Target, a PD-(D/E)XK nuclease superfamily protein from Pseudomonadota: MVIGEVNIQTLLDEFVDEQAQLFRNDVSEQAISHLLAMKFASYFPVWDIDCEYSRKMEVVKRLIYAVSPTGEARERNVVPDIIIHRRMTNDNLLAVEIKKSTNQEHSFKDQAKLAAFREQLGYQHSLFIRFLTGVDDVGFVELDWK

Starting design, a 72-residue minibinder: MSEKEIRRRLIPILIEAIKRLFEGIDELEEMKDKVPEGSDEGKMLERTIFFLEAQVFYFAMQVVDLEEMENQ

Here is the predicted structure of the unmutated complex.
């Protein structure tokens, strides 16, 4: 899992170590996504990092709702937790979906969304992560890199 | 034409495009309701709906980015 000089495994290992107490306390997936997006931003300073739960995405969702009141509900089907890209270009680098081990939902929807981002939207890579949370020895249950 | 003028004119164009995409998406959803779930026809409609929804998402992000540029 390497993009240029960035080792994604190293990034993720650092992130889990830095946030271990939050992971032990089973912090929300929204909080994990936000914190992970900040970690990606530190490694990818020339790329744009957008997170579904960011202030920017709140403005985007309100714009969509203002244009079509039913459209806001539909964005959940197409918005990954995190994207790395260059805004106003077709430079699409990485799409990320996360889940916690304490969330029993299957990853089928996440995997389908990531595949569509690679195949239909030209994302170079995708990453699905299931974090091991709510236990003393936190880490990863699943890492699916494409 | 100046870059500032282009940005100002792009915003309403993109908003209109989003509106038209939603109209198309709504029609495709109605068509999808008329075919068996999991059929080849249904899957083709699902792929098309996803692509149009993704364009809405990208156009909306672009509008927000353009509006941020106007405030700088």
């Amino acid at each position: 899992m390497v993009i240029g000089e960035v080792n994604i495994q190293t990034l993720l290992d650092e992130f889990v170590d830095e946030q271990a107490q939050l992971f032990r306390n089973d912090v929300s997936e929204q909080a994990i996504s936000h914190l992970l997006a900040m970690k990606f931003a530190s490694y990818f300073p020339v790329w744009d990092i957008d997170c579904e739960y960011s202030r920017k995405m709140e403005v985007v969702k309100r714009l969509i709702y203002a244009v079509s009141p039913t459209g806001e509900a539909r964005e959940r089907n197409v918005v990954p937790d995190i994207i790395i890209h260059r805004r106003m270009t077709n430079d699409n680098l990485l799409a990320v979906e996360i889940k916690k081990s304490t969330n029993q939902e299957h990853s089928f929807k996440d995997q389908a969304k990531l595949a569509a981002f690679r195949e239909q939207l030209g994302y170079q890579h995708s990453l699905f992560i299931r974090f091991l949370t709510g236990v003393d020895d936190v880490g990863f249950v699943e890492l699916d890199w494409k | 034409m100046s870059e500032k003028e282009i940005r100002r004119r792009l915003i309403p164009i993109l908003i209109e495009a989003i509106k038209r995409l939603f109209e198309g998406i709504d029609e495709l959803e109605e068509m999808k309701d008329k075919v068996p779930e999991g059929s080849d026809e249904g899957k083709m409609l699902e792929r098309t709906i996803f692509f149009l929804e993704a364009q809405v998402f990208y156009f909306a992000m672009q509008v927000v980015d353009l509006e941020e540029m106007e405030n700088q």

The site is a largely hydrophobic surface that includes the target's Met57, Val60, Ile64, Val78, Phe117 and Leu121, with charged Lys56 and Arg74 nearby. The binder lays its second helix across it, while its first helix touches the target around Val67 and Arg74. Every structure and binding change here is a computational prediction, and none has been confirmed by measurement.

The first mutant is M61R, and predicted binding holds steady against the starting design. The binder's Met61, on the second helix, rests on the target's Met57, Val60 and Ile83. Arginine instead hydrogen bonds to the target's His85, Asn92 and the backbone of Thr89. The polar gains may simply offset the lost packing, and methionine stays.

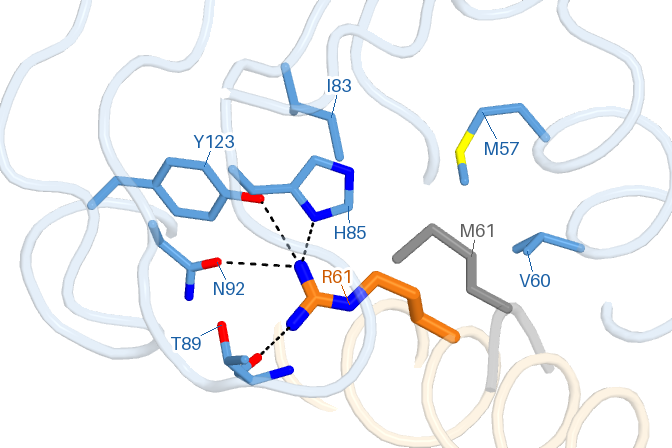
The M61R swap near the target's Met57, Val60, His85 and Asn92, with the old side chain gray, the new one orange and target residues blue. The close-ups each come from a single predicted structure, whose polar contacts are dashed; the text goes by what most predictions agree on, which may be fewer bonds.

With R47A and V64I on the binder, computed binding is flat. Alanine gives up Arg47's hydrogen bond to the backbone of the target's Gln120. The larger Ile64 keeps valine's contacts with the target's Val59 and Val60 and reaches Lys56 and Leu63, while salt bridges to the target's Arg74 disappear elsewhere. Gains and losses may cancel, and neither swap is kept.

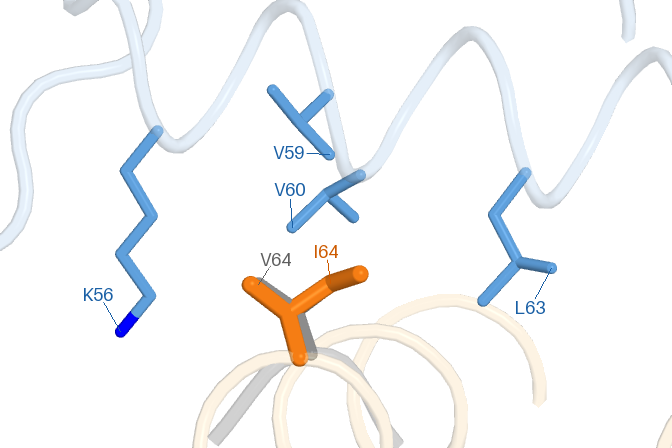
V64I beside the target's Lys56, Val59, Val60 and Leu63.

For the F51A mutant, predicted affinity improves greatly. The binder's Phe51 leans on the target's Leu121, whereas alanine sits against Gln120. With the ring gone, the binder's Ala54 gains contact with the target's Ala116 and Phe117, and its Phe50 reaches Lys109. The likely explanation is that the ring was propping the second helix away from the target. This becomes the best design so far.

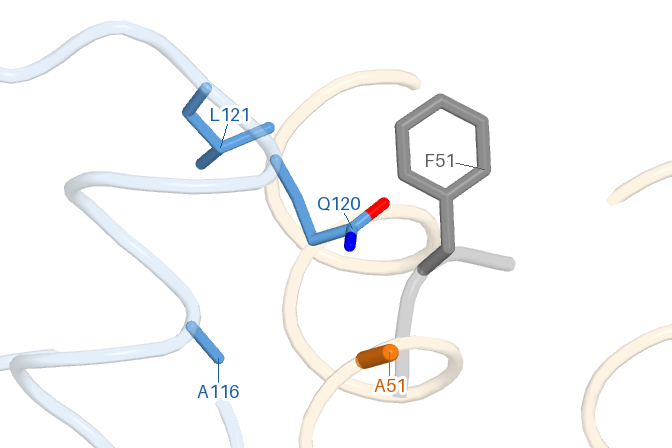
F51A with the target's Ala116, Gln120 and Leu121.

Next comes D26W, which doesn't move modelled binding. Asp26, on the binder's first helix, now forms a salt bridge with the target's Arg74, and tryptophan exchanges that for contact with Thr70. An exposed salt bridge competes with water, which may be why this one is easily replaced. The swap is set aside.

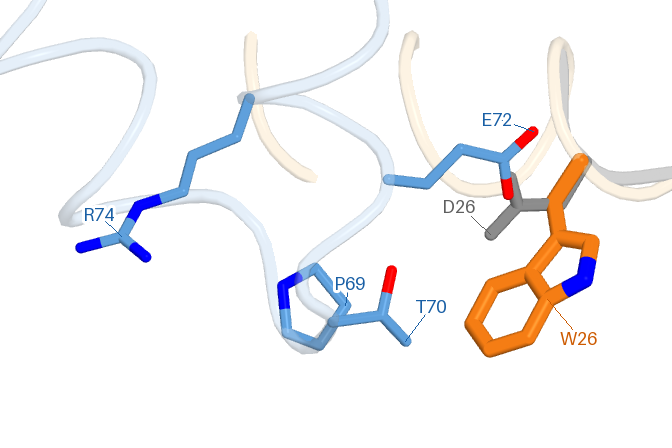
D26W near the target's Pro69, Thr70, Glu72 and Arg74.

A binder with I18K and D65Y is predicted to be weaker than the best design so far. On the first helix, Ile18 touches the target's Val67, while lysine shifts to Leu63 and hydrogen bonds to its backbone. On the second, Tyr65 lies against the target's Lys56, Arg87 and Met88 and hydrogen bonds to His85, but cannot keep aspartate's salt bridge to Lys56. Losing either the hydrophobic contact or the charge pair could be responsible, and both swaps are dropped.

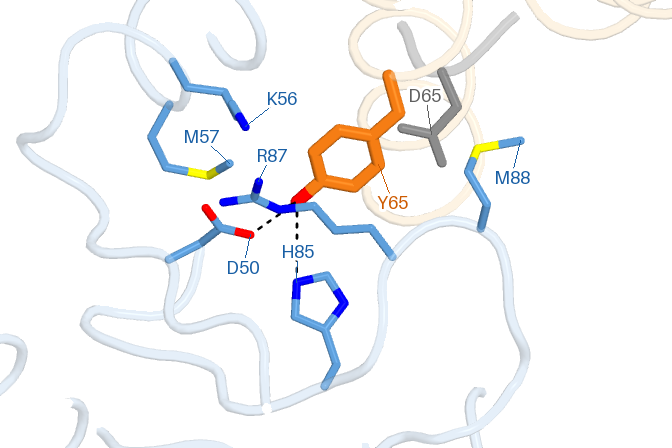
D65Y among the target's Lys56, His85, Arg87 and Met88.

The prediction for E53I places it level with the best design so far. Glutamate and isoleucine both rest on the target's Val78, so a more hydrophobic side chain seems to add little at this point on the second helix. Glu53 stays.

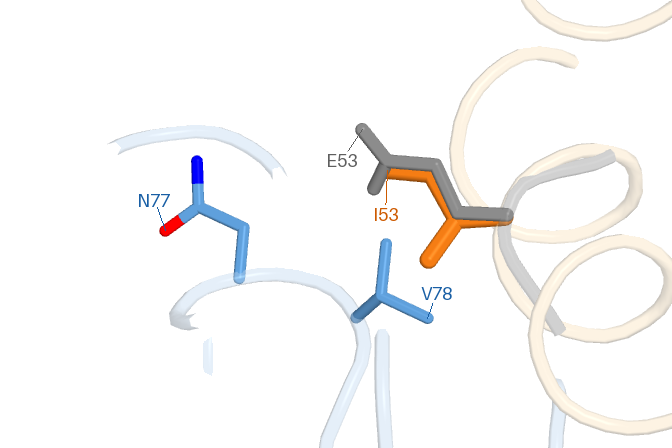
E53I next to the target's Asn77 and Val78.

With Q55R and Y58G together, predicted binding improves. The binder's Gln55 only grazes the target's Gln120 and Leu121, but the longer arginine lies along Gln120 and hydrogen bonds to it. Glycine gives up Tyr58's hydrogen bond to the target's Asn90 and most of its contact with Leu121. The new bond may help, as may the removal of another bulky ring, but the two cannot be separated. Both swaps enter the best design so far.

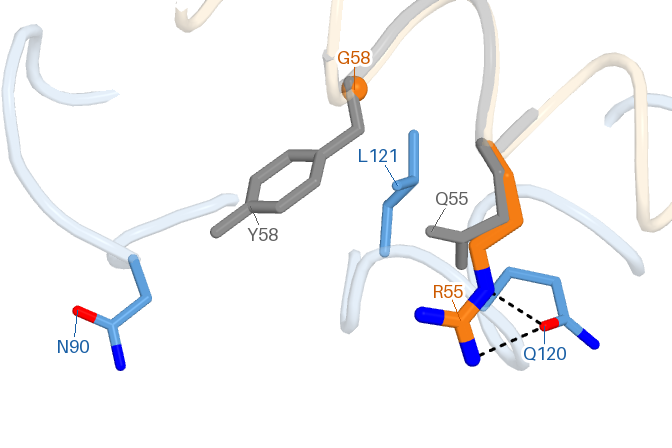
Q55R and Y58G with the target's Asn90, Gln120 and Leu121.

Putting F22W, F50S, A54L and V56Y on the binder sends computed binding sharply down. The model cannot place this mutant reliably, so only the old contacts offer clues. Phe22 rests on the target's Ile64, Ser68 and Arg74, Phe50 on Lys109, Ala112 and Lys113, and Val56 on Val78. Ala54 nestles among the target's Ala116, Phe117, Gln120 and Leu121. Enlarging three of these side chains could crowd the interface, though no single swap can be blamed. None is kept.

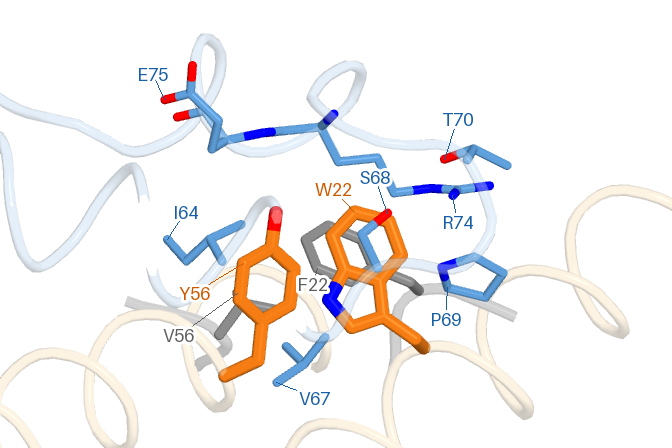
F22W and V56Y with the target's Ile64, Val67, Ser68 and Arg74.

For the D26Y mutant, predicted affinity holds steady. Tyrosine loses the salt bridge to the target's Arg74 and settles against Pro69 and Glu72. As with tryptophan, a ring against this loop seems to be worth about as much as the charge pair, and Asp26 remains.

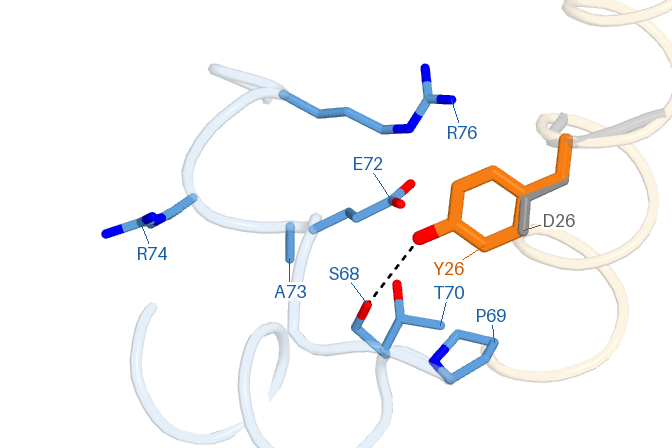
D26Y near the target's Pro69, Glu72 and Arg74.

E53I returns, now alongside Arg55 and Gly58, and leaves modelled binding about where it was. Isoleucine keeps glutamate's contact with the target's Val78 and adds Arg76, while the binder's Phe22 and Asp26 let go of Arg74. The rearrangement brings no net gain and is not adopted.

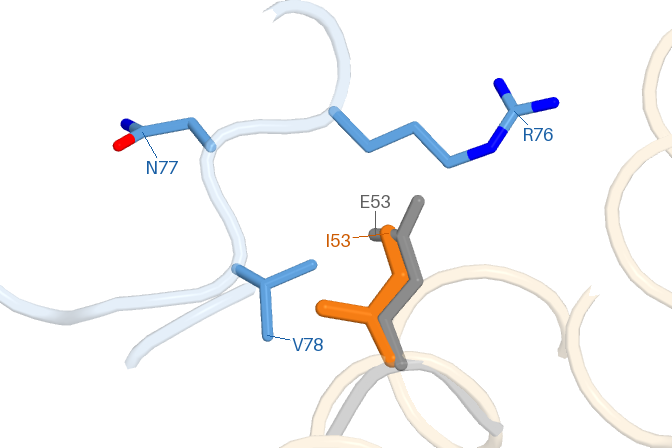
E53I beside the target's Arg76, Asn77 and Val78.

A binder carrying D26E and V56L is predicted to be comparable to the best design so far. Glu26 keeps the negative charge but loses the bridge to the target's Arg74, only brushing Pro69 and Thr70. Leucine moves position 56 from the target's Val78 to Ile64, trading one hydrophobic partner for another. The binder's Glu29 also pairs with the target's Arg76, which may compensate for the lost bridge. Neither swap is retained.

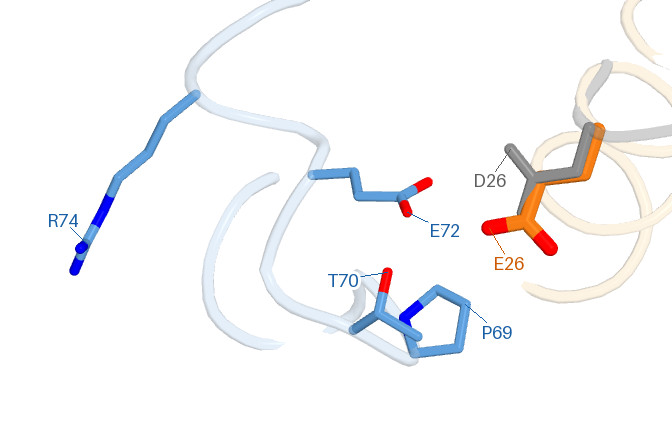
D26E near the target's Pro69, Thr70 and Arg74.

The combination of A54I, V56Y, A60M and D65Q falls far below the best design so far in the predictions. Ile54 adds the target's Val78 to alanine's contacts, Tyr56 moves from Val78 to Ile64, and Met60 extends from Ile64 to Leu63. Gln65 replaces the salt bridge to the target's Lys56 with a hydrogen bond to His85. Touching more residues need not mean fitting better: the added bulk may unseat the helix, and the lost charge may cost something too. All four are discarded.

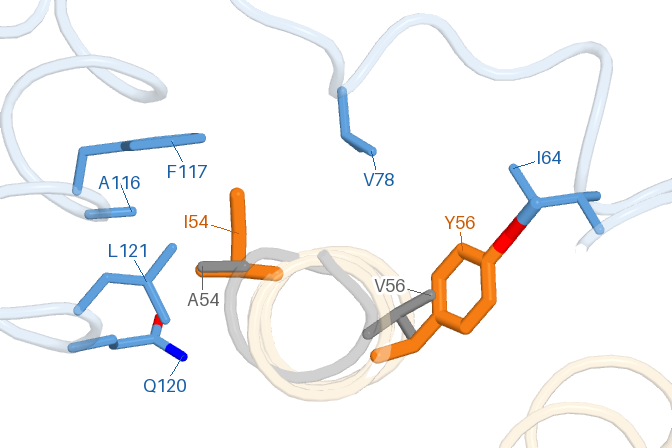
A54I and V56Y with the target's Ile64, Val78, Ala116, Phe117 and Leu121.

With G42S, E46Q, F50A and F59N, predicted binding improves. Ala50 keeps only the target's Ala112 from the ring's former contacts. Glu46 hardly reaches the target's Lys109, but glutamine lies against both it and Phe108, and the binder's Lys43 meets Phe108 too. Positions 42 and 59 make no lasting target contact before or after, although serine generally suits a helix better than glycine. Trimming Phe50 plausibly lets this end of the helix move closer, but the credit belongs to the group, which becomes the best design so far.

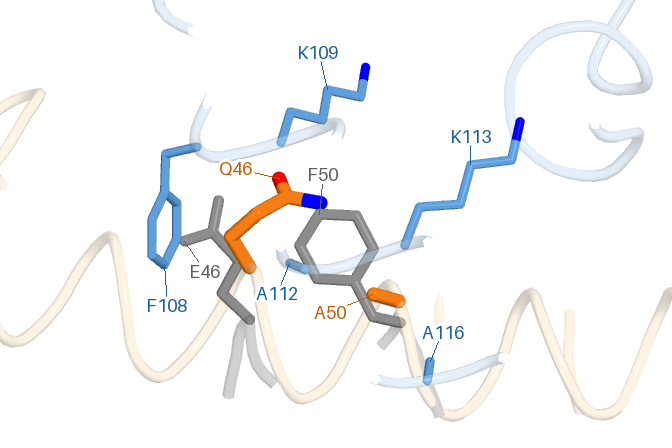
F50A and E46Q with the target's Phe108, Lys109, Ala112 and Lys113.

With F22Y on the binder, computed binding is flat. Tyrosine keeps phenylalanine's contacts with the target's Ile64 and Arg74 and exchanges Val78 for Ser68. The ring seems to do much the same job with or without a hydroxyl, so Phe22 stays.

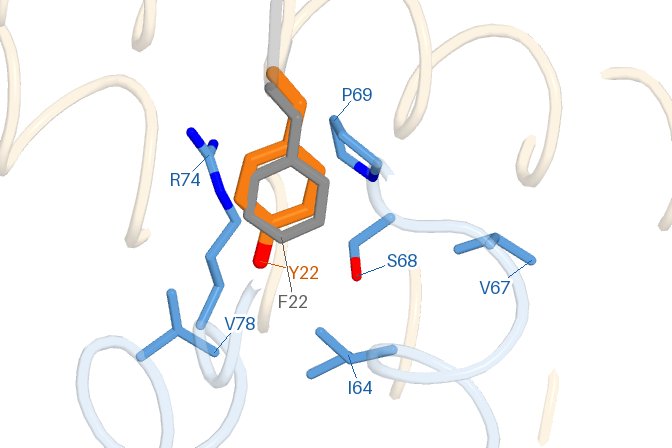
F22Y among the target's Ile64, Ser68, Arg74 and Val78.

For the mutant combining I15W, R55A, D65F and M69G, predicted affinity declines. On the first helix, Trp15 covers the target's Leu63, Ala66 and Val67, where isoleucine only skims Val67. Ala55 loses arginine's contact and hydrogen bond with the target's Gln120, and Phe65 keeps Met88 but loses the bridge to Lys56. Gly69 gives up a faint touch on the target's Met88. The lost polar interactions may outweigh the new packing, and the set is dropped.

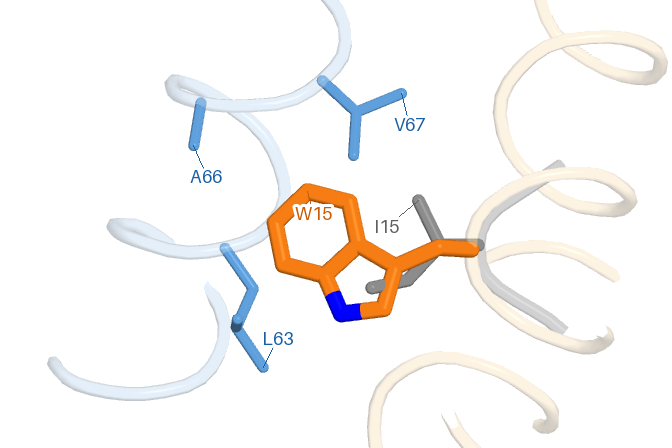
I15W against the target's Leu63, Ala66 and Val67.

E68W, near the binder's C-terminus, makes no real difference to modelled binding. Tryptophan keeps glutamate's contact with the target's Met88 but forfeits its salt bridge to Lys56. The binder's Asp65 still pairs with that lysine, which may make this bridge dispensable. Glu68 is left in place.

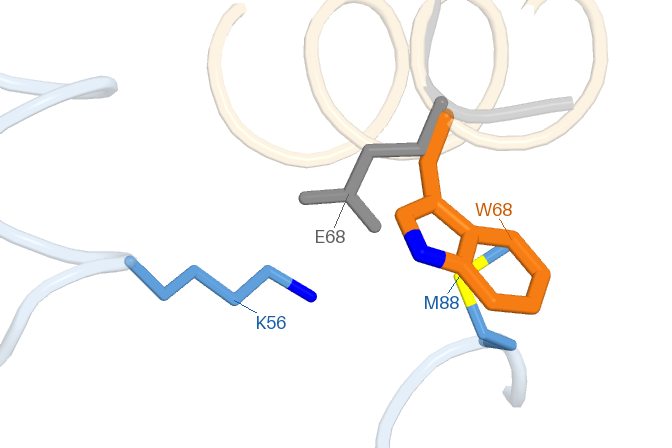
E68W with the target's Lys56 and Met88.

A binder with K19R and K43E is predicted to match the best design so far. Position 19 still touches the target's Val67, and position 43 still touches Phe108 despite the reversed charge. These contacts probably rely on the carbon stretch of each side chain more than its charged tip. Neither swap goes forward.

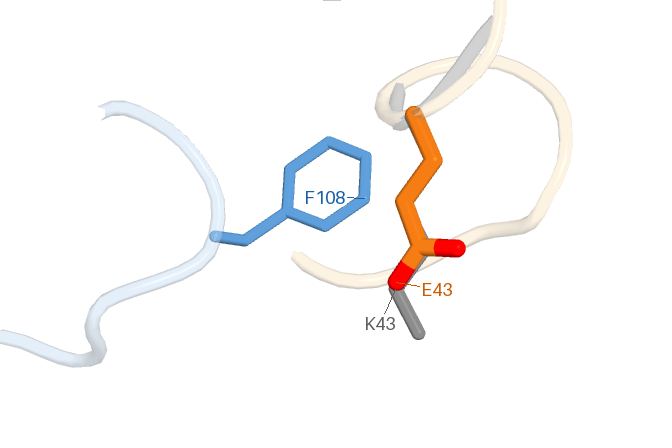
K43E beside the target's Phe108.

The prediction for A54L with R55S places the pair far below the best design so far. Leu54 keeps the target's Ala116, Phe117 and Leu121 as neighbours but exchanges Gln120 for Lys113. Ser55 still hydrogen bonds to the target's Gln120, without arginine's packing or its bond to the backbone. Every mutant that enlarges Ala54 is predicted to do much worse, which suggests a tight space, although each carries other swaps too. The pair is rejected.

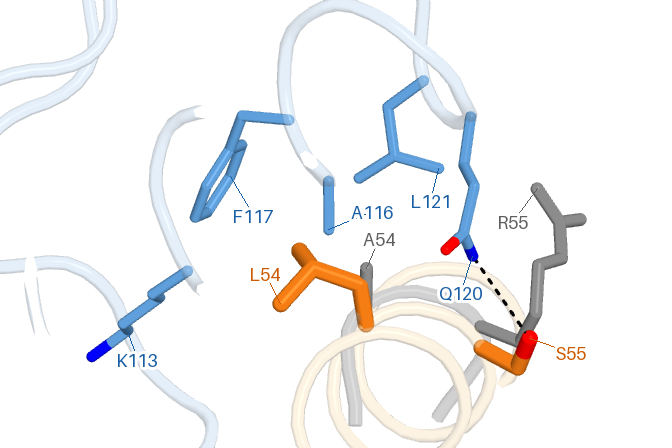
A54L and R55S with the target's Lys113, Ala116, Phe117, Gln120 and Leu121.

With F22I and A60W, predicted binding deteriorates. Ile22 touches the target's Val67 in place of the ring's Ile64, Arg74 and Val78. Trp60 spreads from the target's Ile64 onto Val60 and Leu63, while the binder's Val63 and Val64 lose their respective contacts with those two residues. Tryptophan may be displacing its neighbours, or the ring at 22 may be missed. Neither swap is kept.

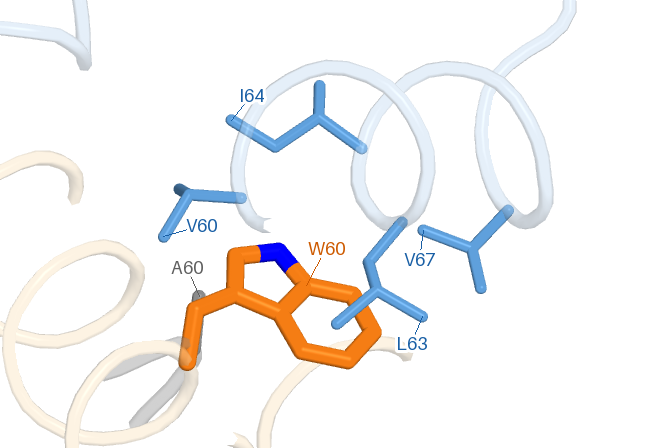
A60W against the target's Val60, Leu63 and Ile64.

The best design overall carries G42S, E46Q, F50A, F51A, Q55R, Y58G and F59N, all on the second helix. It has a confidently modelled interface and is predicted to bind far better than the starting design.

Final design: MSEKEIRRRLIPILIEAIKRLFEGIDELEEMKDKVPEGSDESKMLQRTIAALEARVFGNAMQVVDLEEMENQ

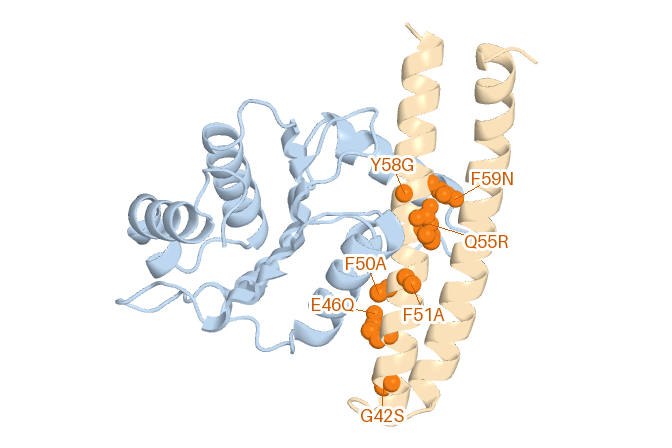
The final complex, with the target pale blue, the binder pale orange and side chains that differ from the start shown as orange spheres.

For this target, the predictions favor a second helix with small side chains where it passes the target's Ala112 to Leu121. Alanine at binder position 51 has the clearest support, since that swap was made alone. Alanine at 50 and glycine at 58 fit the same idea but arrived with other changes. Position 54 looks best left as alanine, as does 60, facing the target's Ile64.

Larger hydrophobic residues carry the rest of the modelled interface. The binder's Phe57, never varied, fills a broad patch including the target's Met57, Val60, Ile83 and Phe117. Its Val63 and Val64 cover the target's helix from Val59 to Leu63. From the binder's first helix, Ile18 meets the target's Val67, and a phenylalanine or tyrosine at 22 rests on Ile64.

Among polar contacts, the predictions favor the binder's Arg55 against the target's Gln120 and its Asp65 paired with Lys56, with Gln46 lying along Phe108 and Lys109, though none was tested alone. Binder positions 19, 26, 43, 53, 61 and 68 tolerate the swaps tried without a predicted gain. The changes to avoid, judging from the combined mutants, are extra bulk at 54 or 60, tyrosine at 56, a short side chain at 55 and loss of the negative charge at 65.